# A nanobody against a phosphopantetheine attachment site

The landmark of this site was a serine, the residue on which carrier proteins bear their phosphopantetheine arm. The target was a phosphopantetheine attachment site domain from Cyclobacteriaceae, and the binder was a nanobody. All structures and binding outcomes here were predicted, not measured.

Target: MVEEITNYIHEEIDVLVNQEEELLSSGLIDSITIMKLIAHLEERYKIKVPPQDMVIENFNSVLSITEYIAQQQKK

Starting nanobody: EVQLVESGGGVVQPGGSLRLSCAASGFIFILYDLYWYRQAAGIERELIASIDVDGGPSYVDSVKGRFTISRDNSENTMYLQMNSLRAEDTGLYYCAAVIDPRYLDDDDPPLAYWGQGTLVTVSS

The two are predicted to dock like this:
Amino acid sequence: MVEEITNYIHEEIDVLVNQEEELLSSGLIDSITIMKLIAHLEERYKIKVPPQDMVIENFNSVLSITEYIAQQQKK
Amino acid sequence: EVQLVESGGGVVQPGGSLRLSCAASGFIFILYDLYWYRQAAGIERELIASIDVDGGPSYVDSVKGRFTISRDNSENTMYLQMNSLRAEDTGLYYCAAVIDPRYLDDDDPPLAYWGQGTLVTVSS
């Protein structure tokens, strides 16, 4: 999971991030990229990301994203 | 942990200027259309300016040409530059953030956040 998400980000913005690196608060990812990422995660991992979950805590690092996906998959 | 915090209000003479700030935290700021509202005593809260996710501003006629809305996505902050202030501009100024509908599915409810307000008083 971490590797897949890291590779997707690398292909979209040409930056290789570690799993703890800040994505949103650093300005590394723009609105187009974050919405493409969310759509990709919904399709790849069979989850729904509701608007109230589109928060910094859930999406500000690869680690946070993987934890969020795991939580959503338990539903 | 979502917050919108207004600042920059104060007392100013007619013809003066103020710059309001609306600092956001906790939500993904770049997905939200942003709004300034004001409320004078005894009157319903009124929209005065907005700026969409693409930076497109809009104003009501009473402030057009005097107020300038802007957003700084790197600082997660919206601004309102208020020039040529009049006594009728006195009121409590609120910022609001509404998730842009392009990011919602048909089943998603609208999502909005509000600040607590900052007071602007224009008097001689």
């Amino acid at each position: 999971m971490v590797e897949e998400i890291t590779n997707y980000i690398h292909e979209e913005i040409d930056v290789l991030v570690n799993q703890e690196e800040e994505l949103l608060s650093s300005g590394l990812i723009d609105s187009i990229t974050i919405m493409k990422l969310i759509a990709h995660l919904e399709e790849r991992y069979k989850i729904k990301v509701p608007p109230q979950d589109m928060v910094i805590e859930n999406f500000n690092s690869v680690l946070s994203i993987t934890e969020y996906i795991a939580q959503q998959q338990k539903k | 942990e979502v917050q919108l915090v207004e600042s920059g209000g104060g007392v100013v003479q007619p013809g003066g200027s103020l710059r309001l700030s609306c600092a956001a935290s906790g939500f993904i700021f770049i997905l939200y259309d942003l709004y300034w509202y004001r409320q004078a005593a005894g009157i319903e809260r009124e929209l005065i300016a907005s700026i969409d996710v693409d930076g497109g501003p809009s104003y009501v006629d009473s402030v057009k040409g005097r107020f300038t809305i802007s957003r700084d996505n790197s600082e997660n902050t919206m601004y309102l530059q208020m020039n040529s202030l009049r006594a009728e501009d006195t009121g409590l100024y609120y910022c609001a953030a509404v998730i842009d509908p392009r990011y919602l599915d048909d089943d998603d409810p609208p999502l909005a956040y509000w600040g607590q307000g900052t007071l602007v008083t224009v008097s001689s």

Numbering runs sequentially along each chain, without an antibody scheme. Each design was built on and compared with the reference, the best design up to that point.

## CDR1 and the hydrophobic patch

The first design, I28Y with L31R in CDR1, was predicted to bind worse. Binder I28 had rested on target L24, M54, V55 and F59, and binder L31 on target S31, M35 and M54. The variant had no reliable pose. Either a bulky ring or a charge could have upset this largely nonpolar surface.

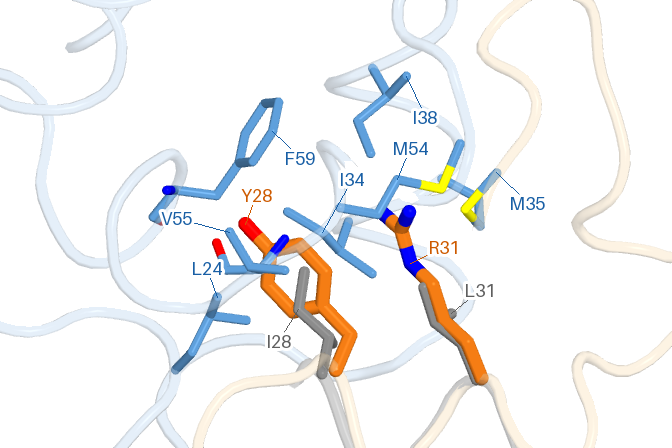
I28Y and L31R on the earlier pose, with old side chains gray, new ones orange and target residues, including L24, M35 and M54, blue. These views use one predicted model apiece and draw its polar contacts as dashes; the text follows the consensus of the predictions, so the two can differ.

Pairing I28V with L111R in CDR3 came out behind in the prediction, with no dependable placement. Valine trimmed a carbon from the hydrophobic contact, while arginine replaced a leucine lying against target P51 and Q52. Their effects could not be separated.

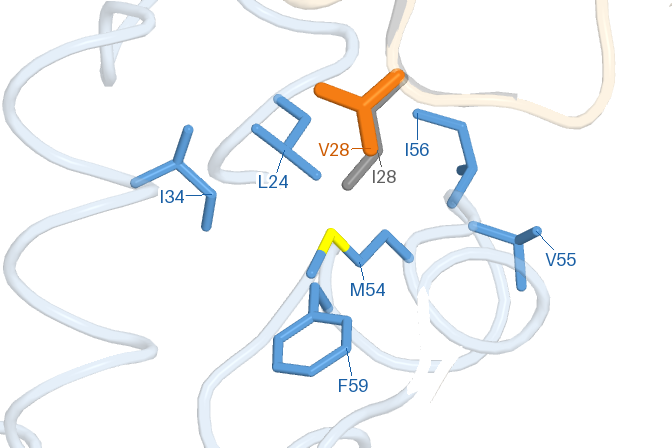
I28V on the earlier pose, among target L24, M54, V55 and F59.

## CDR3 beside target M35 and K48

Y103D was predicted to destabilize the complex. The tyrosine had leaned on target M35, and the aspartate variant could not be placed with confidence. A short, charged side chain was probably a poor partner for methionine.

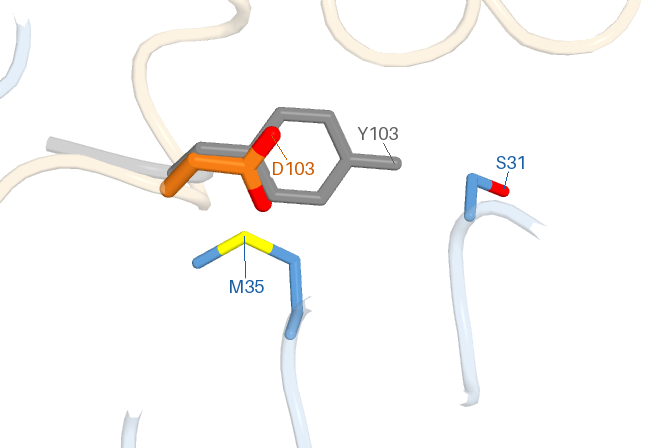
Y103D beside target S31 and M35.

D107E and P109E together came out ahead, and both entered the reference. Neither original residue had held a steady target contact, and the glutamates only grazed the surface, E107 at target K48 and E109 at target P51. Extra negative charge near the lysine or a freer loop may have helped, but such light contacts explained little.

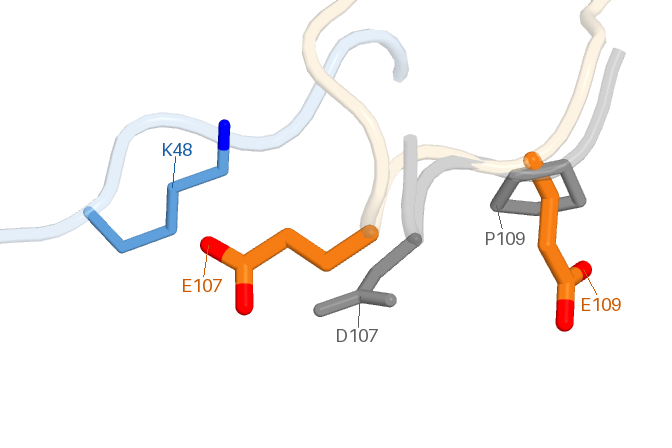
D107E and P109E with target K48.

## The patch around target L24 and V55

With I28D and I99R, the nanobody was expected to be a weaker binder. In the reference, I28 sat against target L24, M54 and V55, while I99 of CDR3 brushed target P51 and M54. Both changes brought charge to nonpolar surroundings, and no convincing pose emerged.

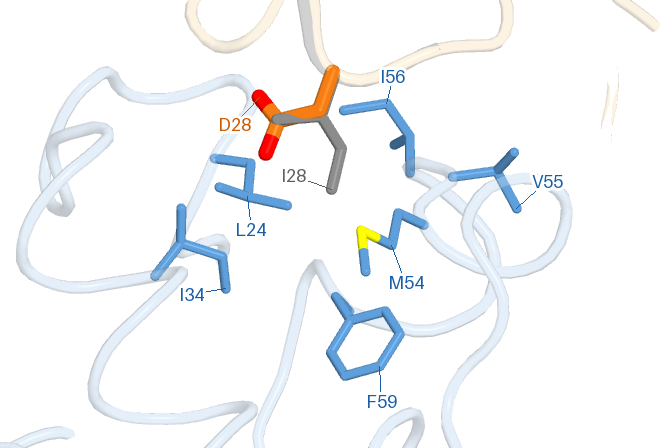
I28D on the earlier pose, facing target L24, M54 and V55.

I28E alone was predicted to bind worse, and its placement was uncertain. This isolated position 28, where the likely cost was stripping water from a carboxylate with no compensating charge on target L24, M54 or V55.

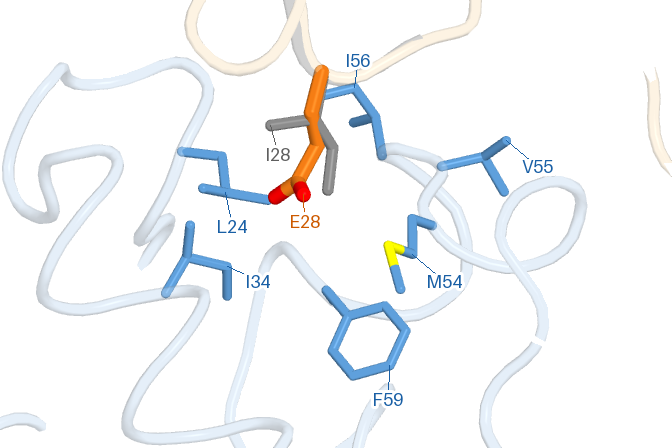
I28E on the earlier pose, near target L24, M54 and V55.

The opposite charge, I28R, came out far behind. No trustworthy arrangement replaced the isoleucine's packing. Since both signs of charge fared poorly, the patch appeared to prefer hydrocarbon, and arginine's length may have added crowding.

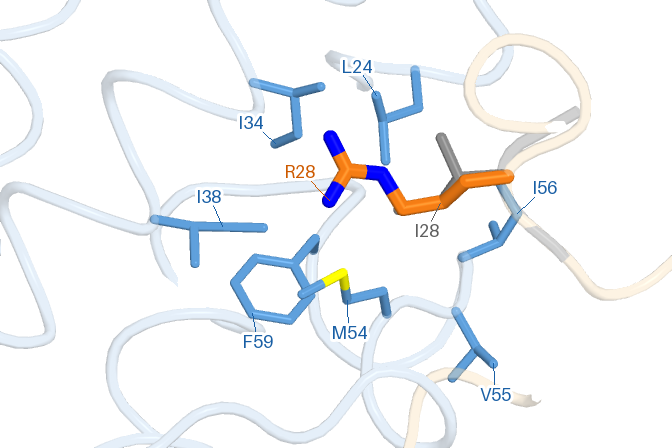
I28R on the earlier pose, with target L24, I38, M54 and V55.

Combining I28W with D105E was predicted to destabilize the complex severely and left the pose unresolved. Tryptophan may have been too large for the isoleucine's place, but lengthening binder D105 could also have disturbed its salt bridge to target K48.

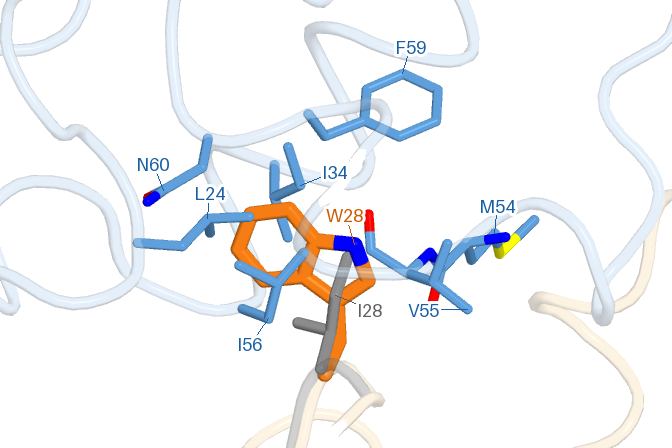
I28W on the earlier pose, with target L24, M54, F59 and N60.

## The helix bearing target M35 and its neighbors

Y103M was predicted to stabilize the complex and was carried forward. Where tyrosine had touched only target M35, methionine reached M35, I38 and M54, presumably because its flexible chain could follow the surface. Binder I30 also gained a backbone hydrogen bond to target S31 and packing on target I34. Binder I99 settled onto target P51, while binder L31 lost contact with target S31.

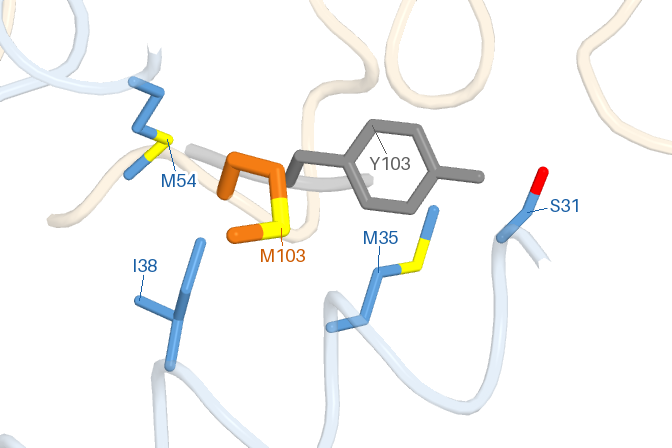
Y103M with target S31, M35, I38 and M54.

I28L with L111I was predicted to bind far worse. Binder L28 kept the isoleucine's contacts with target L24, M54, V55, I56 and F59, and binder I111 retained target P51 while adding Q52. However, the backbone hydrogen bond between binder G26 and target I56 disappeared. Altered branching may have shifted CDR1, although neither change was tested alone.

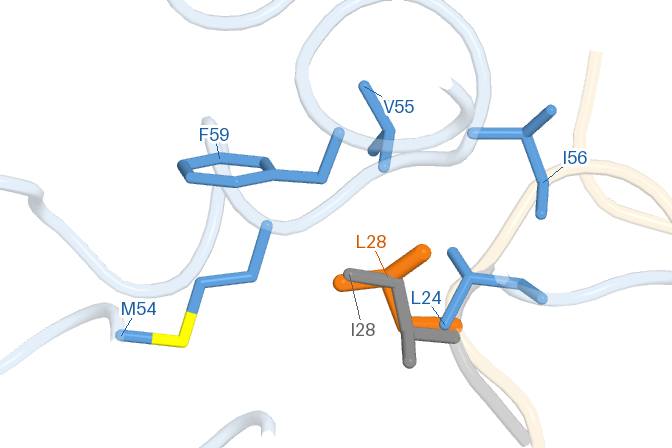
I28L among target L24, M54, V55, I56 and F59.

L31I came out about level in the prediction and was not kept. Leucine had touched target I34, M35 and M54, whereas isoleucine held only the methionines, and binder I30 lost its hydrogen bond to target S31. These losses apparently cost little.

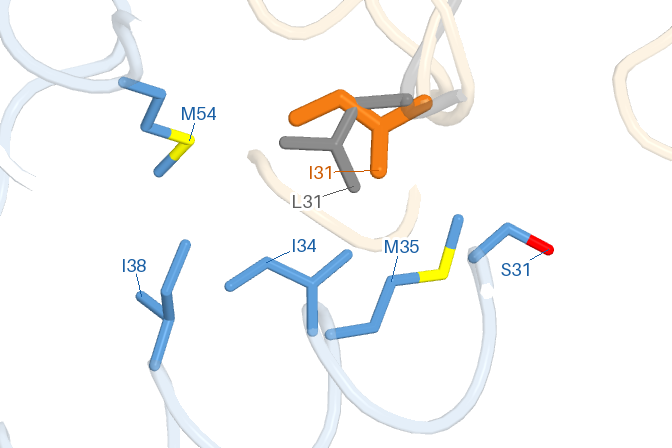
L31I beside target S31, I34, M35 and M54.

Next door, I30L was expected to be a stronger binder and became the reference. Leucine preserved the packing against target D30, S31 and I34 and the backbone hydrogen bond to S31. Elsewhere, V53 of CDR2 gained contact with target M35, suggesting a subtle reseating of the nanobody.

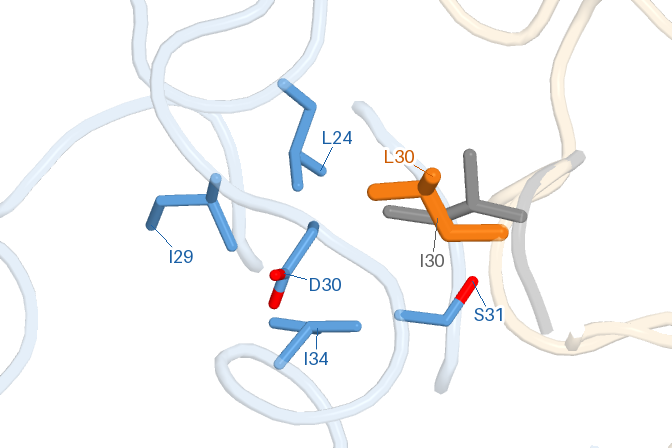
I30L beside target D30, S31 and I34.

V53Y together with I99S fell far behind in the prediction, without a credible pose. Binder V53 had met target M35, and binder I99 target P51. The tyrosine may have crowded one contact, or the small, polar serine may have given up the other.

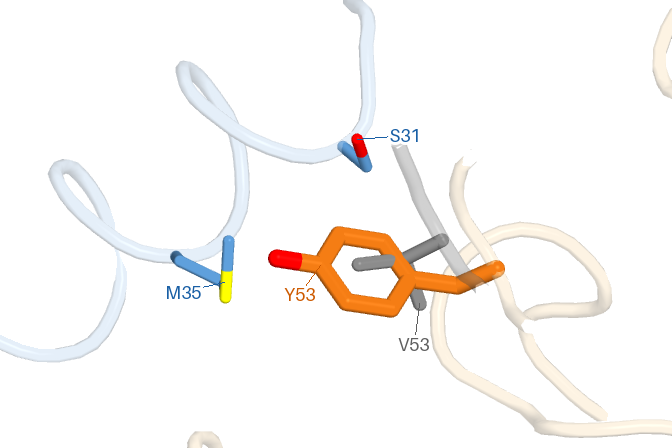
V53Y near target S31 and M35.

The design carrying I28K and R102P was expected to be a much weaker binder, and could not be reliably positioned. Binder I28 had both covered the hydrophobic patch and made a backbone hydrogen bond with target M54, while binder R102 lay against target M35. A buried lysine charge and a proline-constrained CDR3 were both plausible causes.

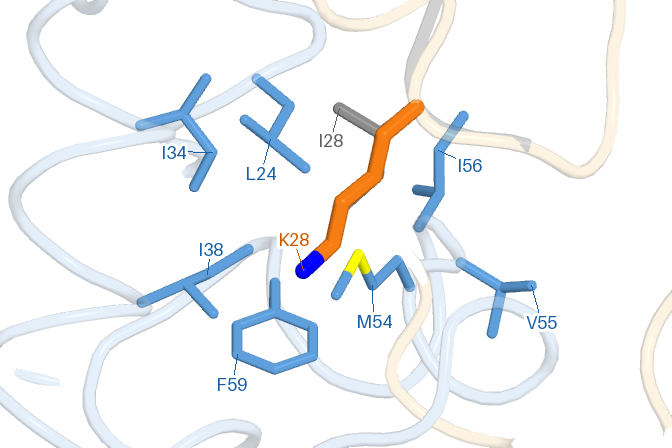
I28K on the earlier pose, facing target L24, M54, V55 and F59.

D100T in CDR3 left predicted binding essentially unchanged, so the reference stood. Aspartate had rested against target M35, threonine only skimmed it, and binder R102 lost its contact there too. Neither contact seemed essential.

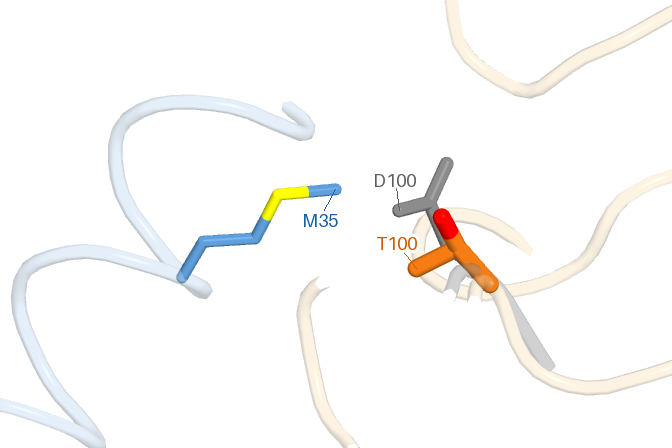
D100T next to target M35.

## CDR1 between target S31 and I56

L30I with Y32F was predicted to bind better, and both changes were kept. The restored isoleucine made the same contacts as leucine with target D30, S31 and I34, and neither aromatic residue at binder position 32 touched the target steadily. Only Y32F distinguished this design from the reference before I30L, which pointed to phenylalanine as the source of the gain. The contacts did not explain why.

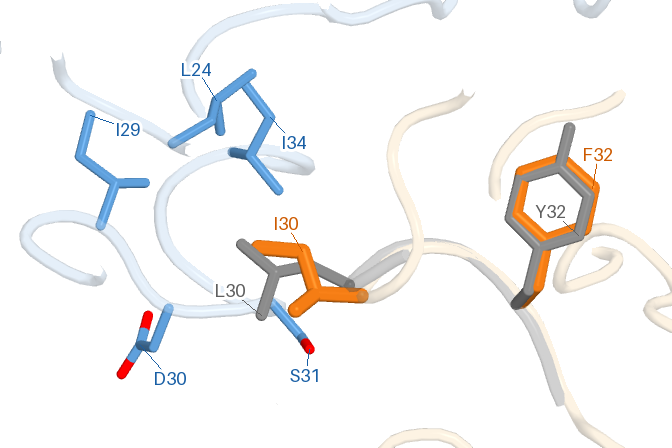
L30I and Y32F with target D30, S31 and I34.

G26L was predicted to destabilize the complex greatly. The glycine had formed a backbone hydrogen bond with target I56, and the leucine variant had no well-defined pose. That close approach may have required glycine's small size or its unusual backbone freedom.

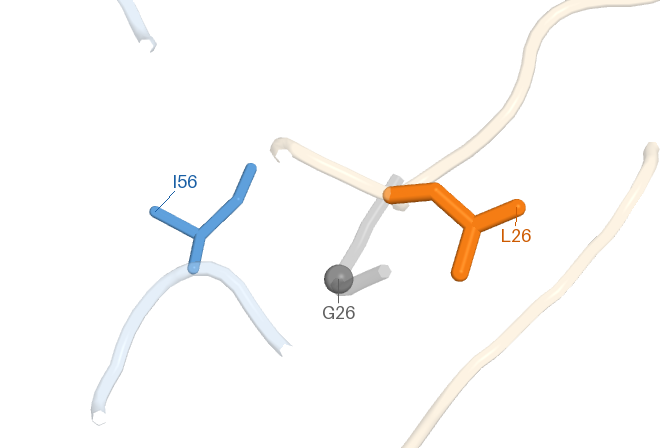
G26L beside target I56.

L31I, tried again on the newer reference, made no clear difference to the prediction and was set aside. As before, it kept target M35 and M54 but lost target I34, along with the hydrogen bond from binder I30 to target S31.

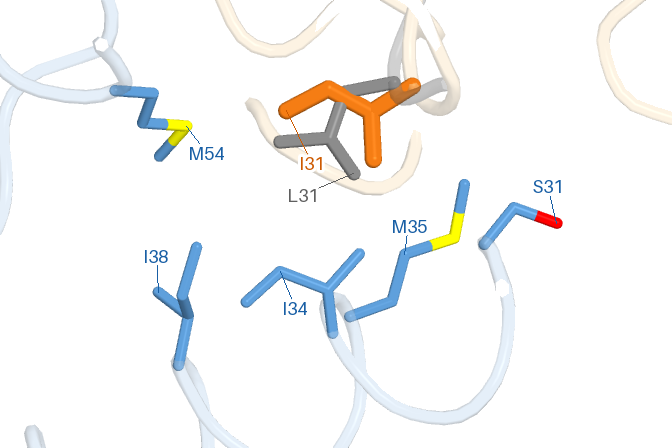
L31I with target S31, I34, M35 and M54.

## The whole interface

The best design came from the L30I and Y32F step. It differed from the start by Y32F, Y103M, D107E and P109E, and was predicted to bind far better, with a confidently modelled interface.

Final nanobody: EVQLVESGGGVVQPGGSLRLSCAASGFIFILFDLYWYRQAAGIERELIASIDVDGGPSYVDSVKGRFTISRDNSENTMYLQMNSLRAEDTGLYYCAAVIDPRMLDDEDEPLAYWGQGTLVTVSS

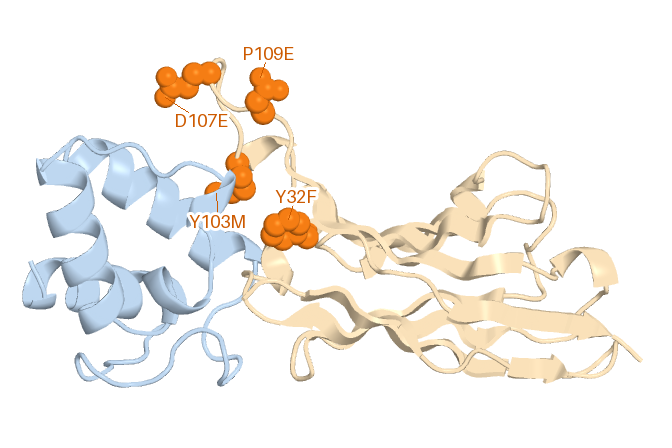
The final complex, with the target pale blue, the binder pale orange and side chains that differ from the start as orange spheres.

The predictions favored a hydrophobic CDR1 secured by backbone hydrogen bonds: glycine at binder position 26 against target I56, and isoleucine at 28 on target L24, M54, V55 and F59. Binder positions 30 and 31 accepted leucine or isoleucine, and phenylalanine appeared preferable to tyrosine at 32.

In CDR3, they favored methionine at 103 across target M35, I38 and M54. The best model also kept binder I99, L104 and L111 around target P51, and binder D105 and D108 in salt bridges with target K48. Glutamates at 107 and 109 were favored as a pair.

The clearest things to avoid, by these predictions, were charge at binder position 28, aspartate at 103 and leucine at 26. Every design that replaced I28 came out behind, even with valine or leucine, although the uncharged replacements always came with another change.